User: The target is a nonstructural protein from unclassified Microviridae.

Target sequence: MLLNAYSLYDQKALTYSPPFYCSAHGQAVRMVMDLANDSNTMVGRHPADFTLYCIGQFDDSVGGLLPAGVREHIADALTLVTAASRDFFGRPEAANYSEPERHPLNPTK

Starting binder: SGYSPEERREFEERLRRIIERMREGGDGPVSEEDVEELRRLMRENPAIDPEEPNRLILESPRLREYMEQWVRRRQ

In silico complex, binder last:
């Protein structure tokens, strides 16, 4: 199976993180979103400094790394902070977010 | 005040159609018209699942690219 290899670039340190692996970009973006919203991580404290790239693939059937020819930009961590999406969509912070009474999966009421 | 079950269903259907267009393949930028309608629907409907914005961001690379440019202009 091919896994994608990802790295977070820290523009203040000028370094790429050791790679981590996911089967899809959406999984990697979710992981970075969790970091960006966790104040106990460097990404959460400084989200403007971090960019997620896909840097290649890993084939787990033969143990081979396949570098990307060019790093692929996947997401800026700053865009994944909850405040950024609230600002972009114009939604108020929090009052209804923690406990919607009608836990709808929902399409309809 | 004022949304009925029928109005809610119409909002959710419009929202669903916009989301589907943003998730469809293609290399071009997202339509600004669709993005502005999405922002308006989200702002005007407080009953939308609070996790829907994050779900859209996770699932739509084209929306993320638009938002990244938007965030940069505000910096």
């Amino acid at each position: 199976m091919l896994l994608n290899a990802y790295s977070l670039y820290d523009q203040k340190a000028l370094t790429y993180s050791p790679p981590f692996y996911c089967s899809a970009h959406g999984q990697a973006v979710r992981m970075v979103m969790d970091l960006a919203n966790d104040s106990n991580t460097m990404v959460g404290r400084h989200p403007a400094d971090f960019t997620l790239y896909c840097i290649g693939q890993f084939d787990d059937s033969v143990g081979g790394l396949l570098p990307a020819g060019v790093r692929e930009h996947i997401a800026d961590a700053l865009t994944l902070v909850t405040a950024a999406s609230r600002d972009f969509f114009g939604r108020p912070e929090a009052a209804n977010y923690s406990e919607p009474e009608r836990h709808p999966l929902n399409p309809t009421k | 005040s004022g949304y009925s079950p029928e109005e809610r269903r119409e909002f959710e259907e419009r929202l669903r159609r916009i989301i589907e267009r943003m998730r469809e393949g293609g290399d071009g930028p997202v339509s600004e018209e669709d993005v502005e309608e999405l922002r308006r629907l989200m702002r005007e409907n407080p009953a939308i699942d609070p996790e829907e914005p994050n779900r859209l961001i996770l699932e739509s690379p084209r929306l993320r690219e638009y938002m990244e440019q938007w965030v940069r202009r505000r910096q």

All structures and binding effects here are computed predictions, not measurements. Where does the binder's E12V/R39F variant stand relative to the start?

Reply: Far behind in predicted binding. Binder Arg39 lies against target Phe88 and hydrogen-bonds to its backbone, while Glu12 has no steady contact. The variant has no reliable pose, perhaps partly because a phenylalanine side chain cannot make that bond. The start remains the baseline.

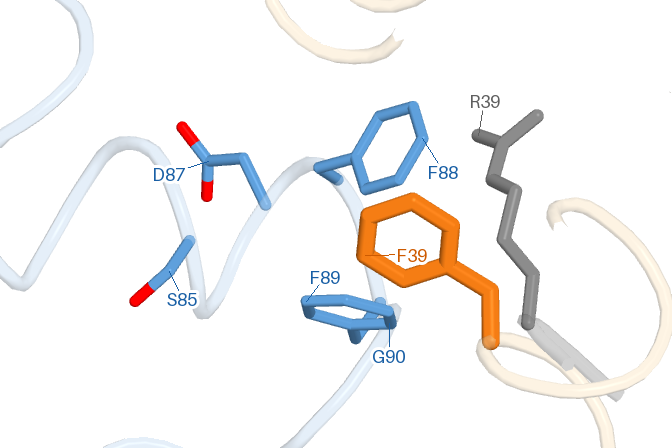
R39F on the earlier pose, with the old side chain gray, the new one orange and target residues, including Phe88, blue. In every panel, a dashed line is a polar contact in that particular model; the discussion ignores those that don't recur across predictions.

User: Is Y3M predicted to bind more strongly or more weakly?

Reply: More weakly, so it is dropped. Tyr3, in a binder loop, has no lasting contact to explain why the pose becomes uncertain.

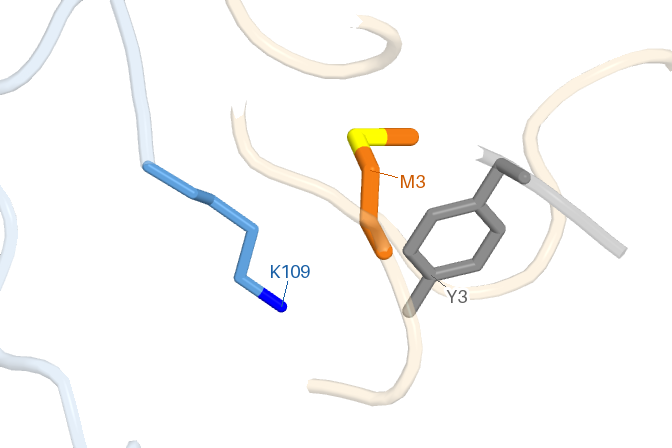
Y3M on the earlier pose, with target Lys109.

User: Tag R55E as better, worse or a tie.

Reply: Far worse, by prediction. Arg55 in binder helix 3 has no steady partner, yet reversing its charge leaves no dependable pose. The contacts do not say why.

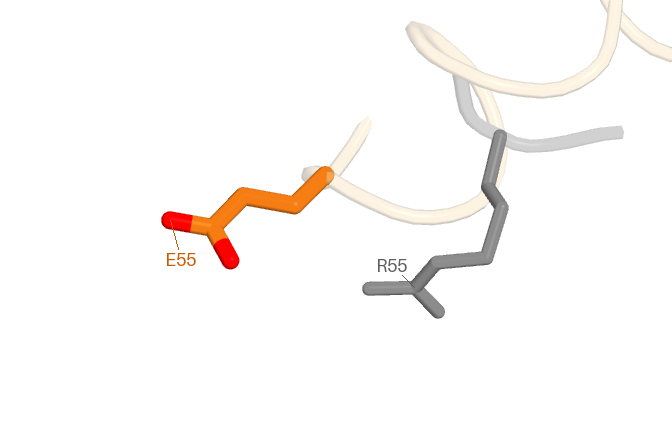
R55E on the earlier pose, with no target residue nearby.

User: Where does L58I stand against the baseline?

Reply: Far behind, as modelled. Leu58 in binder helix 3 rests on target Val29, Arg30 and Met33, and the variant cannot be placed confidently. Isoleucine branches nearer the backbone, which may fit poorly in this version of the helix.

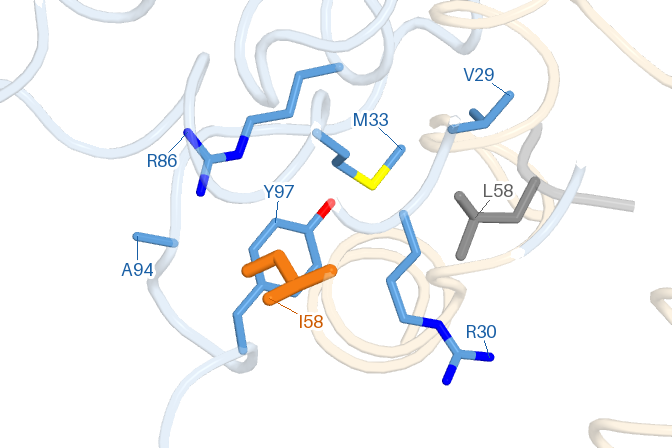
L58I on the earlier pose, with target Val29, Arg30 and Met33.

User: Pick the word for R23E: stronger or weaker?

Reply: Stronger in prediction, making it the new baseline. Neither residue at this helix 1 position steadily touches the target, so the effect seems indirect. Elsewhere, binder Gln75 gains contact with target Leu78, and binder Met42 loses its backbone hydrogen bond to target Arg91.

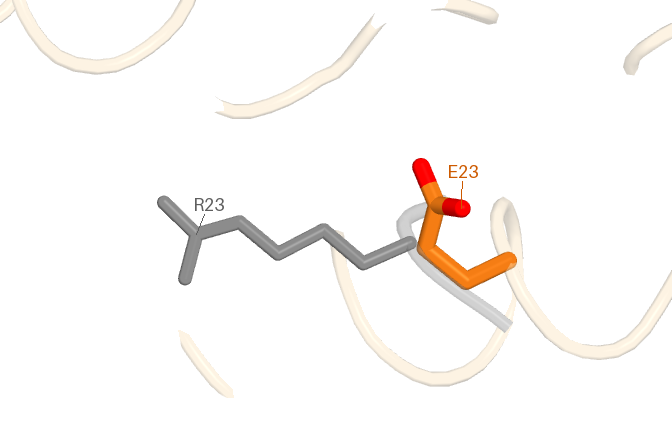
R23E on the new pose, with no target residue nearby.

User: Is R39W/L58E/V71Q better, worse or a tie?

Reply: Predicted to be far worse, with no reliable pose. The substitutions remove the arginine that bonds to target Phe88 and put polar groups where the binder meets target Val29, Met33 and Leu78. Any of them could hurt.

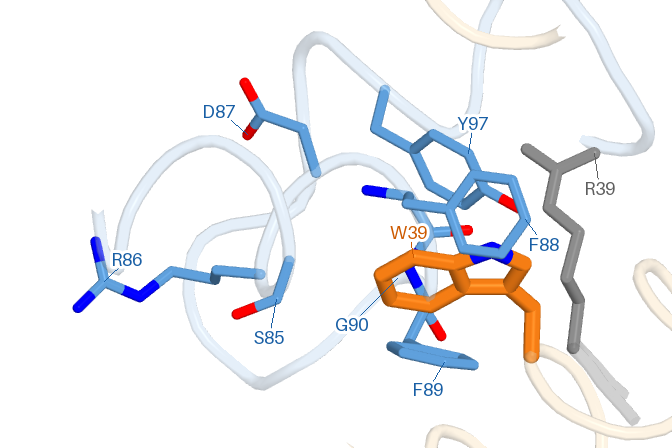
R39W on the earlier pose, with target Phe88 and Phe89.

User: Where does P46E/P53V/N54M stand?

Reply: Far behind in computed binding. Binder position 46 keeps its backbone bond to target Arg91, and 53 still touches target Phe89. But the pose is different, and binder residue 54 trades target Met33 for Thr79, Ser85, Phe88 and Phe89. Wider contact need not mean a better fit.

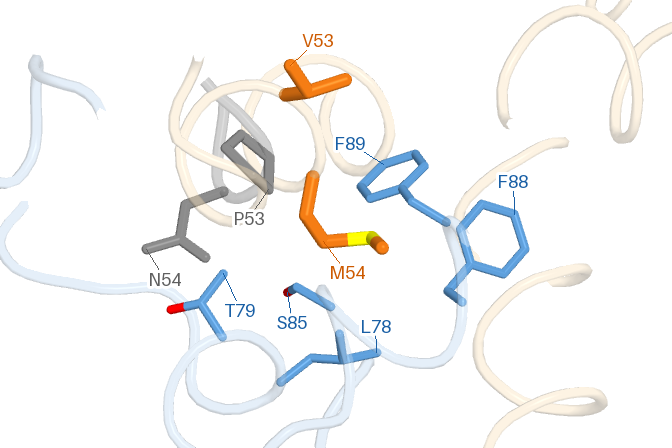
N54M and P53V on the new pose, with target Thr79, Ser85, Phe88 and Phe89.

User: Stronger or weaker for Y66F/M67V?

Reply: Much weaker, as predicted. Both helix 4 positions still touch target Phe88, but binder Val67 lacks methionine's contact with target Ser85. The pose shifts, and binder Asn54 hydrogen-bonds to that serine. Valine's shorter reach or the missing tyrosine hydroxyl may be responsible.

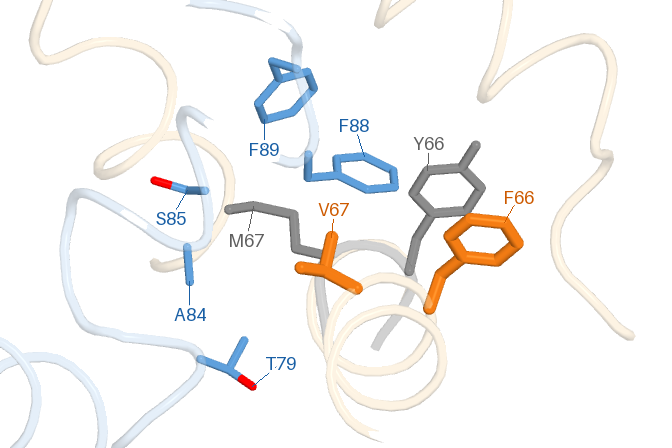
Y66F/M67V with target Thr79, Ser85 and Phe88.

User: Tag G2P/E44N: better, worse or tie?

Reply: Better in prediction, and both substitutions carry forward. Neither position had a steady contact. Now binder Pro2 touches target Arg102 and forms a backbone hydrogen bond with it, binder Asn44 grazes target His103, and binder Glu10 meets target Leu105. Neither substitution can be credited alone.

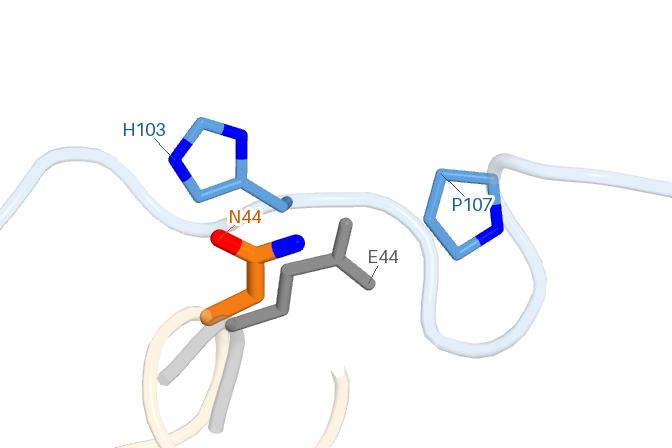
E44N on the new pose, with target His103 and Pro107.

User: Where does M42A/E51V/R64K stand against this baseline?

Reply: Far behind, as modelled. Binder Ala42 still touches target Phe89, and position 51 stays unengaged. Binder Lys64 keeps arginine's bond to the backbone of target Ile74 but leans on Ala75 instead of Val29. The pose shifts: binder Asn54 gains bonds to target Thr82 and Ser85, while binder Glu10 slips off target Leu105.

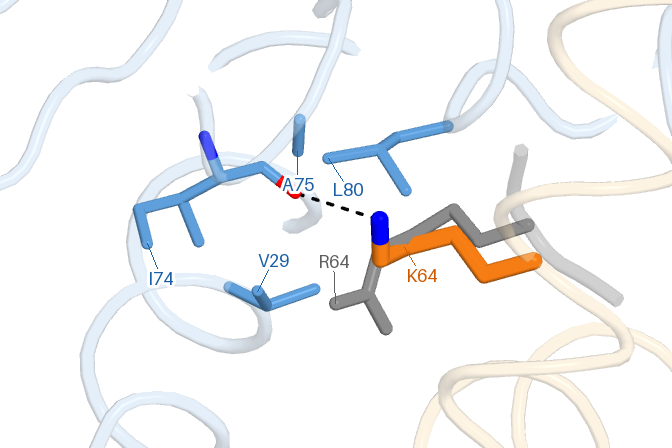
R64K with target Val29, Ile74 and Ala75.

User: Is M22V/E51V/R64K stronger or weaker?

Reply: Much weaker in prediction, with no dependable pose. Of these binder residues, only Arg64 has steady contacts to lose. The recurring E51V/R64K pair is suspect, though never isolated.

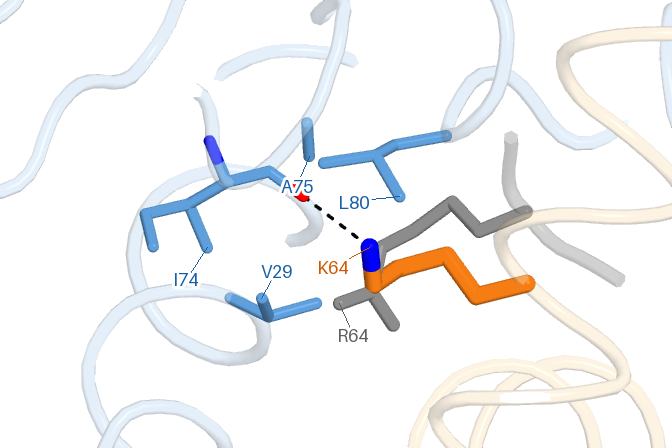
R64K with target Val29, Ile74, Ala75 and Leu80.

User: Better, worse or tie for R43Q/N54L?

Reply: Far worse, by computation. Binder Arg43 only brushes target Phe89, while binder Asn54 sits against target Met33. The variant's placement is too uncertain to show what replaces those contacts.

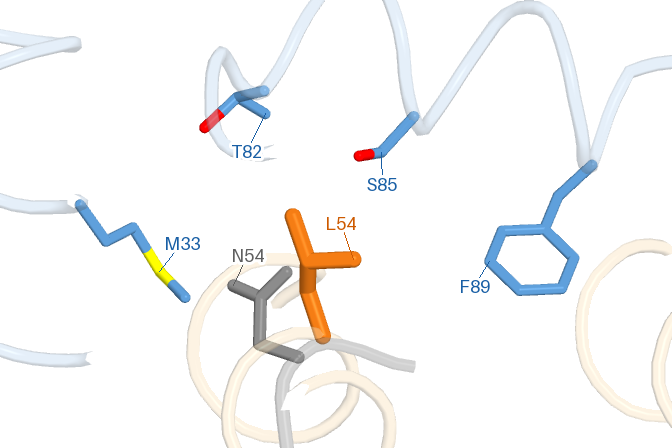
N54L with target Met33, Ser85 and Phe89.

User: Where does N54L alone stand?

Reply: Also far behind in predicted binding, again without a reliable pose, so this substitution suffices to do harm. Leucine might seem a natural partner for target Met33, but the site appears to prefer asparagine's small polar amide, consistent with the earlier methionine variant.

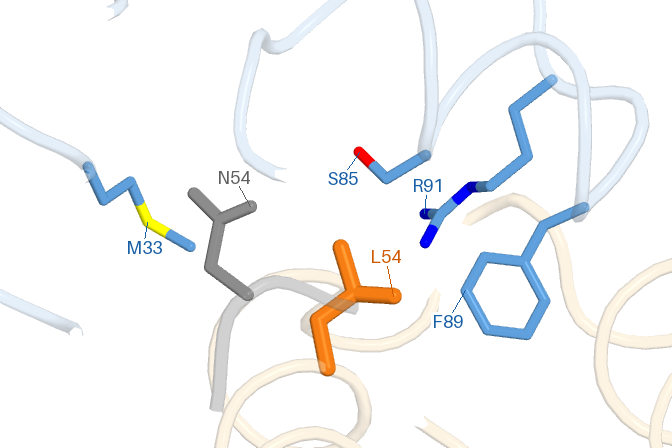
N54L on the earlier pose, with target Met33, Ser85 and Phe89.

User: Pick the word for E10Y: stronger or weaker?

Reply: Neither; predicted binding is about equal, and the baseline stays. Binder Tyr10 loses glutamate's contact with target Leu105 and hydrogen bond to Asn106. Binder Met42 and Asn45 gain backbone bonds to target Arg91, which may compensate.

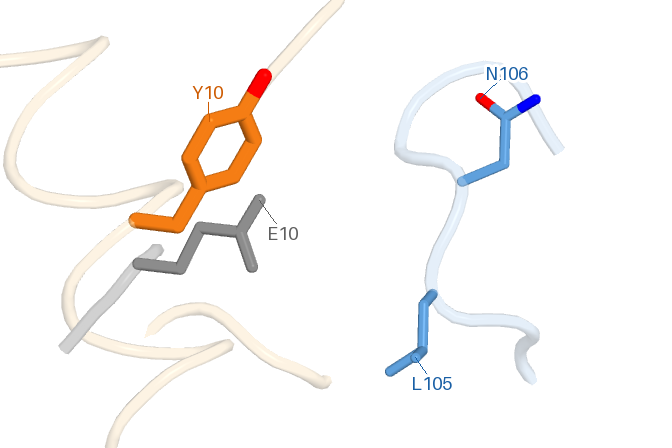
E10Y with target Leu105 and Asn106.

User: Tag R39Q/L63Q as better, worse or a tie.

Reply: Far worse, as modelled, with no convincing pose. Binder Arg39 and Leu63 both press on target Phe88, from helices 2 and 4. Glutamine, shorter than arginine and more polar than leucine, probably covers that ring less well.

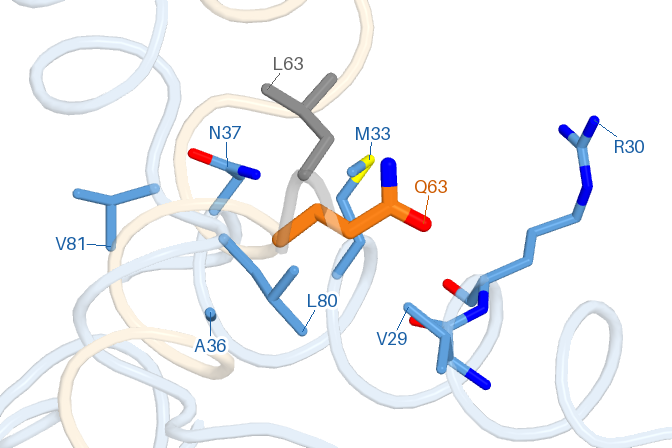
L63Q on the earlier pose, with target Val29, Met33 and Leu80.

User: Where does E7M/E10V/M67S stand?

Reply: Far behind in prediction, and its placement is uncertain. The binder gives up Glu7's salt bridge to target Arg102, Glu10's bond to target Asn106, and Met67's long reach across target Thr79, Ser85 and Phe88. Since E10Y is tolerated, the other two positions seem likelier causes.

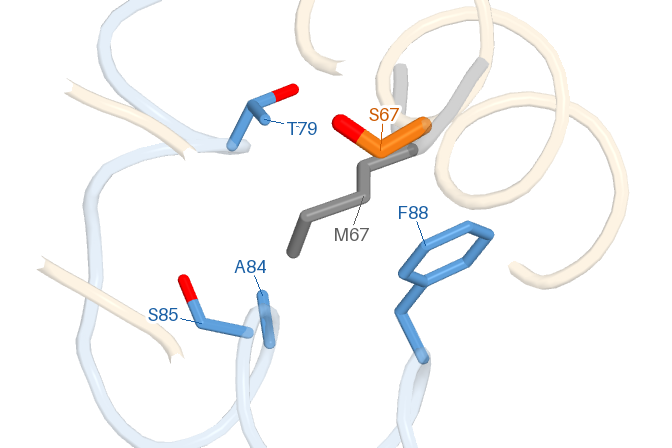
M67S with target Thr79, Ser85 and Phe88.

User: Stronger or weaker for R43F/P46Y/I57T?

Reply: Much weaker, by prediction, with no trustworthy pose. In the baseline, these binder residues meet target Phe89 (faintly), Tyr97 and Met33, respectively. The new rings may crowd the interface, or threonine may be too small and polar beside the methionine.

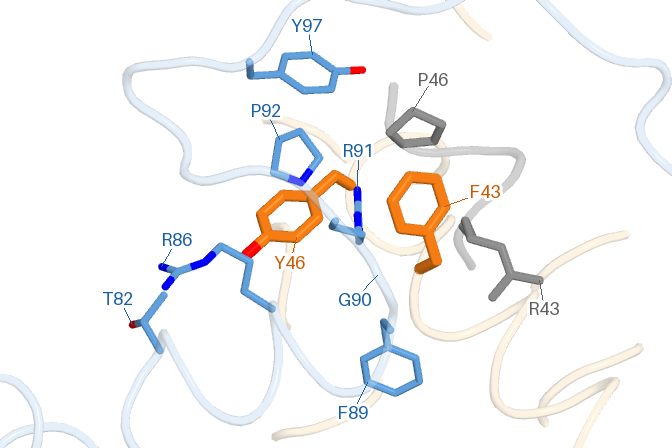
R43F and P46Y on the earlier pose, with target Phe89, Arg91 and Tyr97.

User: Is P53I/R55E/L58I better, worse or a tie?

Reply: Better in computed binding, and it becomes the baseline. In binder helix 3, Ile53 adds target Arg91 to proline's Phe89 contact, Glu55 gains a salt bridge with target Arg30, and Ile58 adds target Gly26 to leucine's contacts. Binder Met42, Asn45 and Ile48 gain backbone bonds to target Arg91, while binder Glu10 leaves target Leu105.

R55E and L58I each hurt the starting design, so their effects apparently depend on context, whether Ile53, each other or the substitutions already kept.

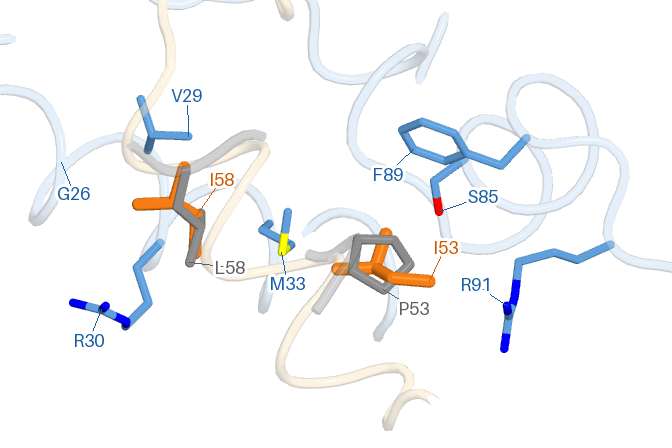
P53I and L58I with target Gly26, Arg30, Met33, Phe89 and Arg91.

User: Where does I48V stand?

Reply: About level in prediction, so the binder keeps Ile48. This loop residue bonds to target Arg91 through its backbone, as valine also does, which probably explains the tolerance.

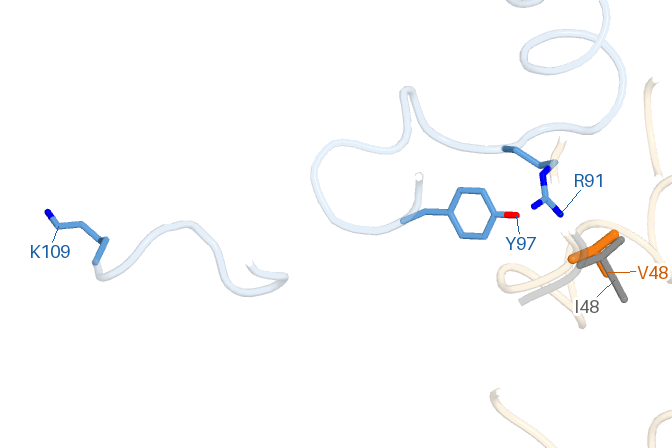
I48V with target Arg91, Tyr97 and Lys109.

User: Which design is best overall?

Reply: The G2P/R23E/E44N/P53I/R55E/L58I variant, predicted to bind far better than the start, with a confidently modelled interface.

Its sequence: SPYSPEERREFEERLRRIIERMEEGGDGPVSEEDVEELRRLMRNNPAIDPEEINELIIESPRLREYMEQWVRRRQ

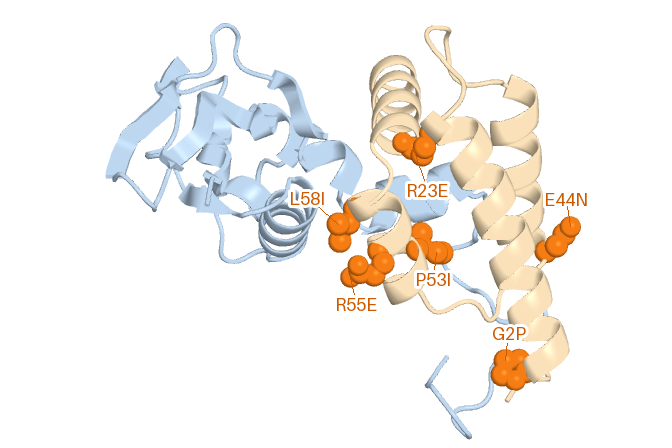
The final complex, with the target pale blue, the binder pale orange and changed side chains as orange spheres.

User: What does this target want from a binder?

Reply: The predictions favor large, mostly hydrophobic side chains around target Phe88 and Phe89. The binder's Leu63, Tyr66, Met67 and Trp70 cover the first ring, and its Leu38, Met42 and Ile53 the second. Binder Arg39 touches both and hydrogen-bonds to the target backbone.

On the target helix bearing Val29, Arg30 and Met33, they favor the binder's aliphatic Ile57 and Ile58, polar Asn54 and acidic Glu55, though Glu55 and Ile58 succeed only in the combination with Ile53. Target Arg91 is held by the binder backbone between positions 42 and 48. Along helix 4, binder Arg64 bonds to the backbone of target Ile74, Val71 covers target Leu78, and Arg72 pairs with target Asp76.

The predictions argue against a hydrophobic residue at binder position 54. Less certainly, since those substitutions come in groups, they discourage replacing Arg39 or Arg64, shortening Met67 or making the hydrophobic contacts polar.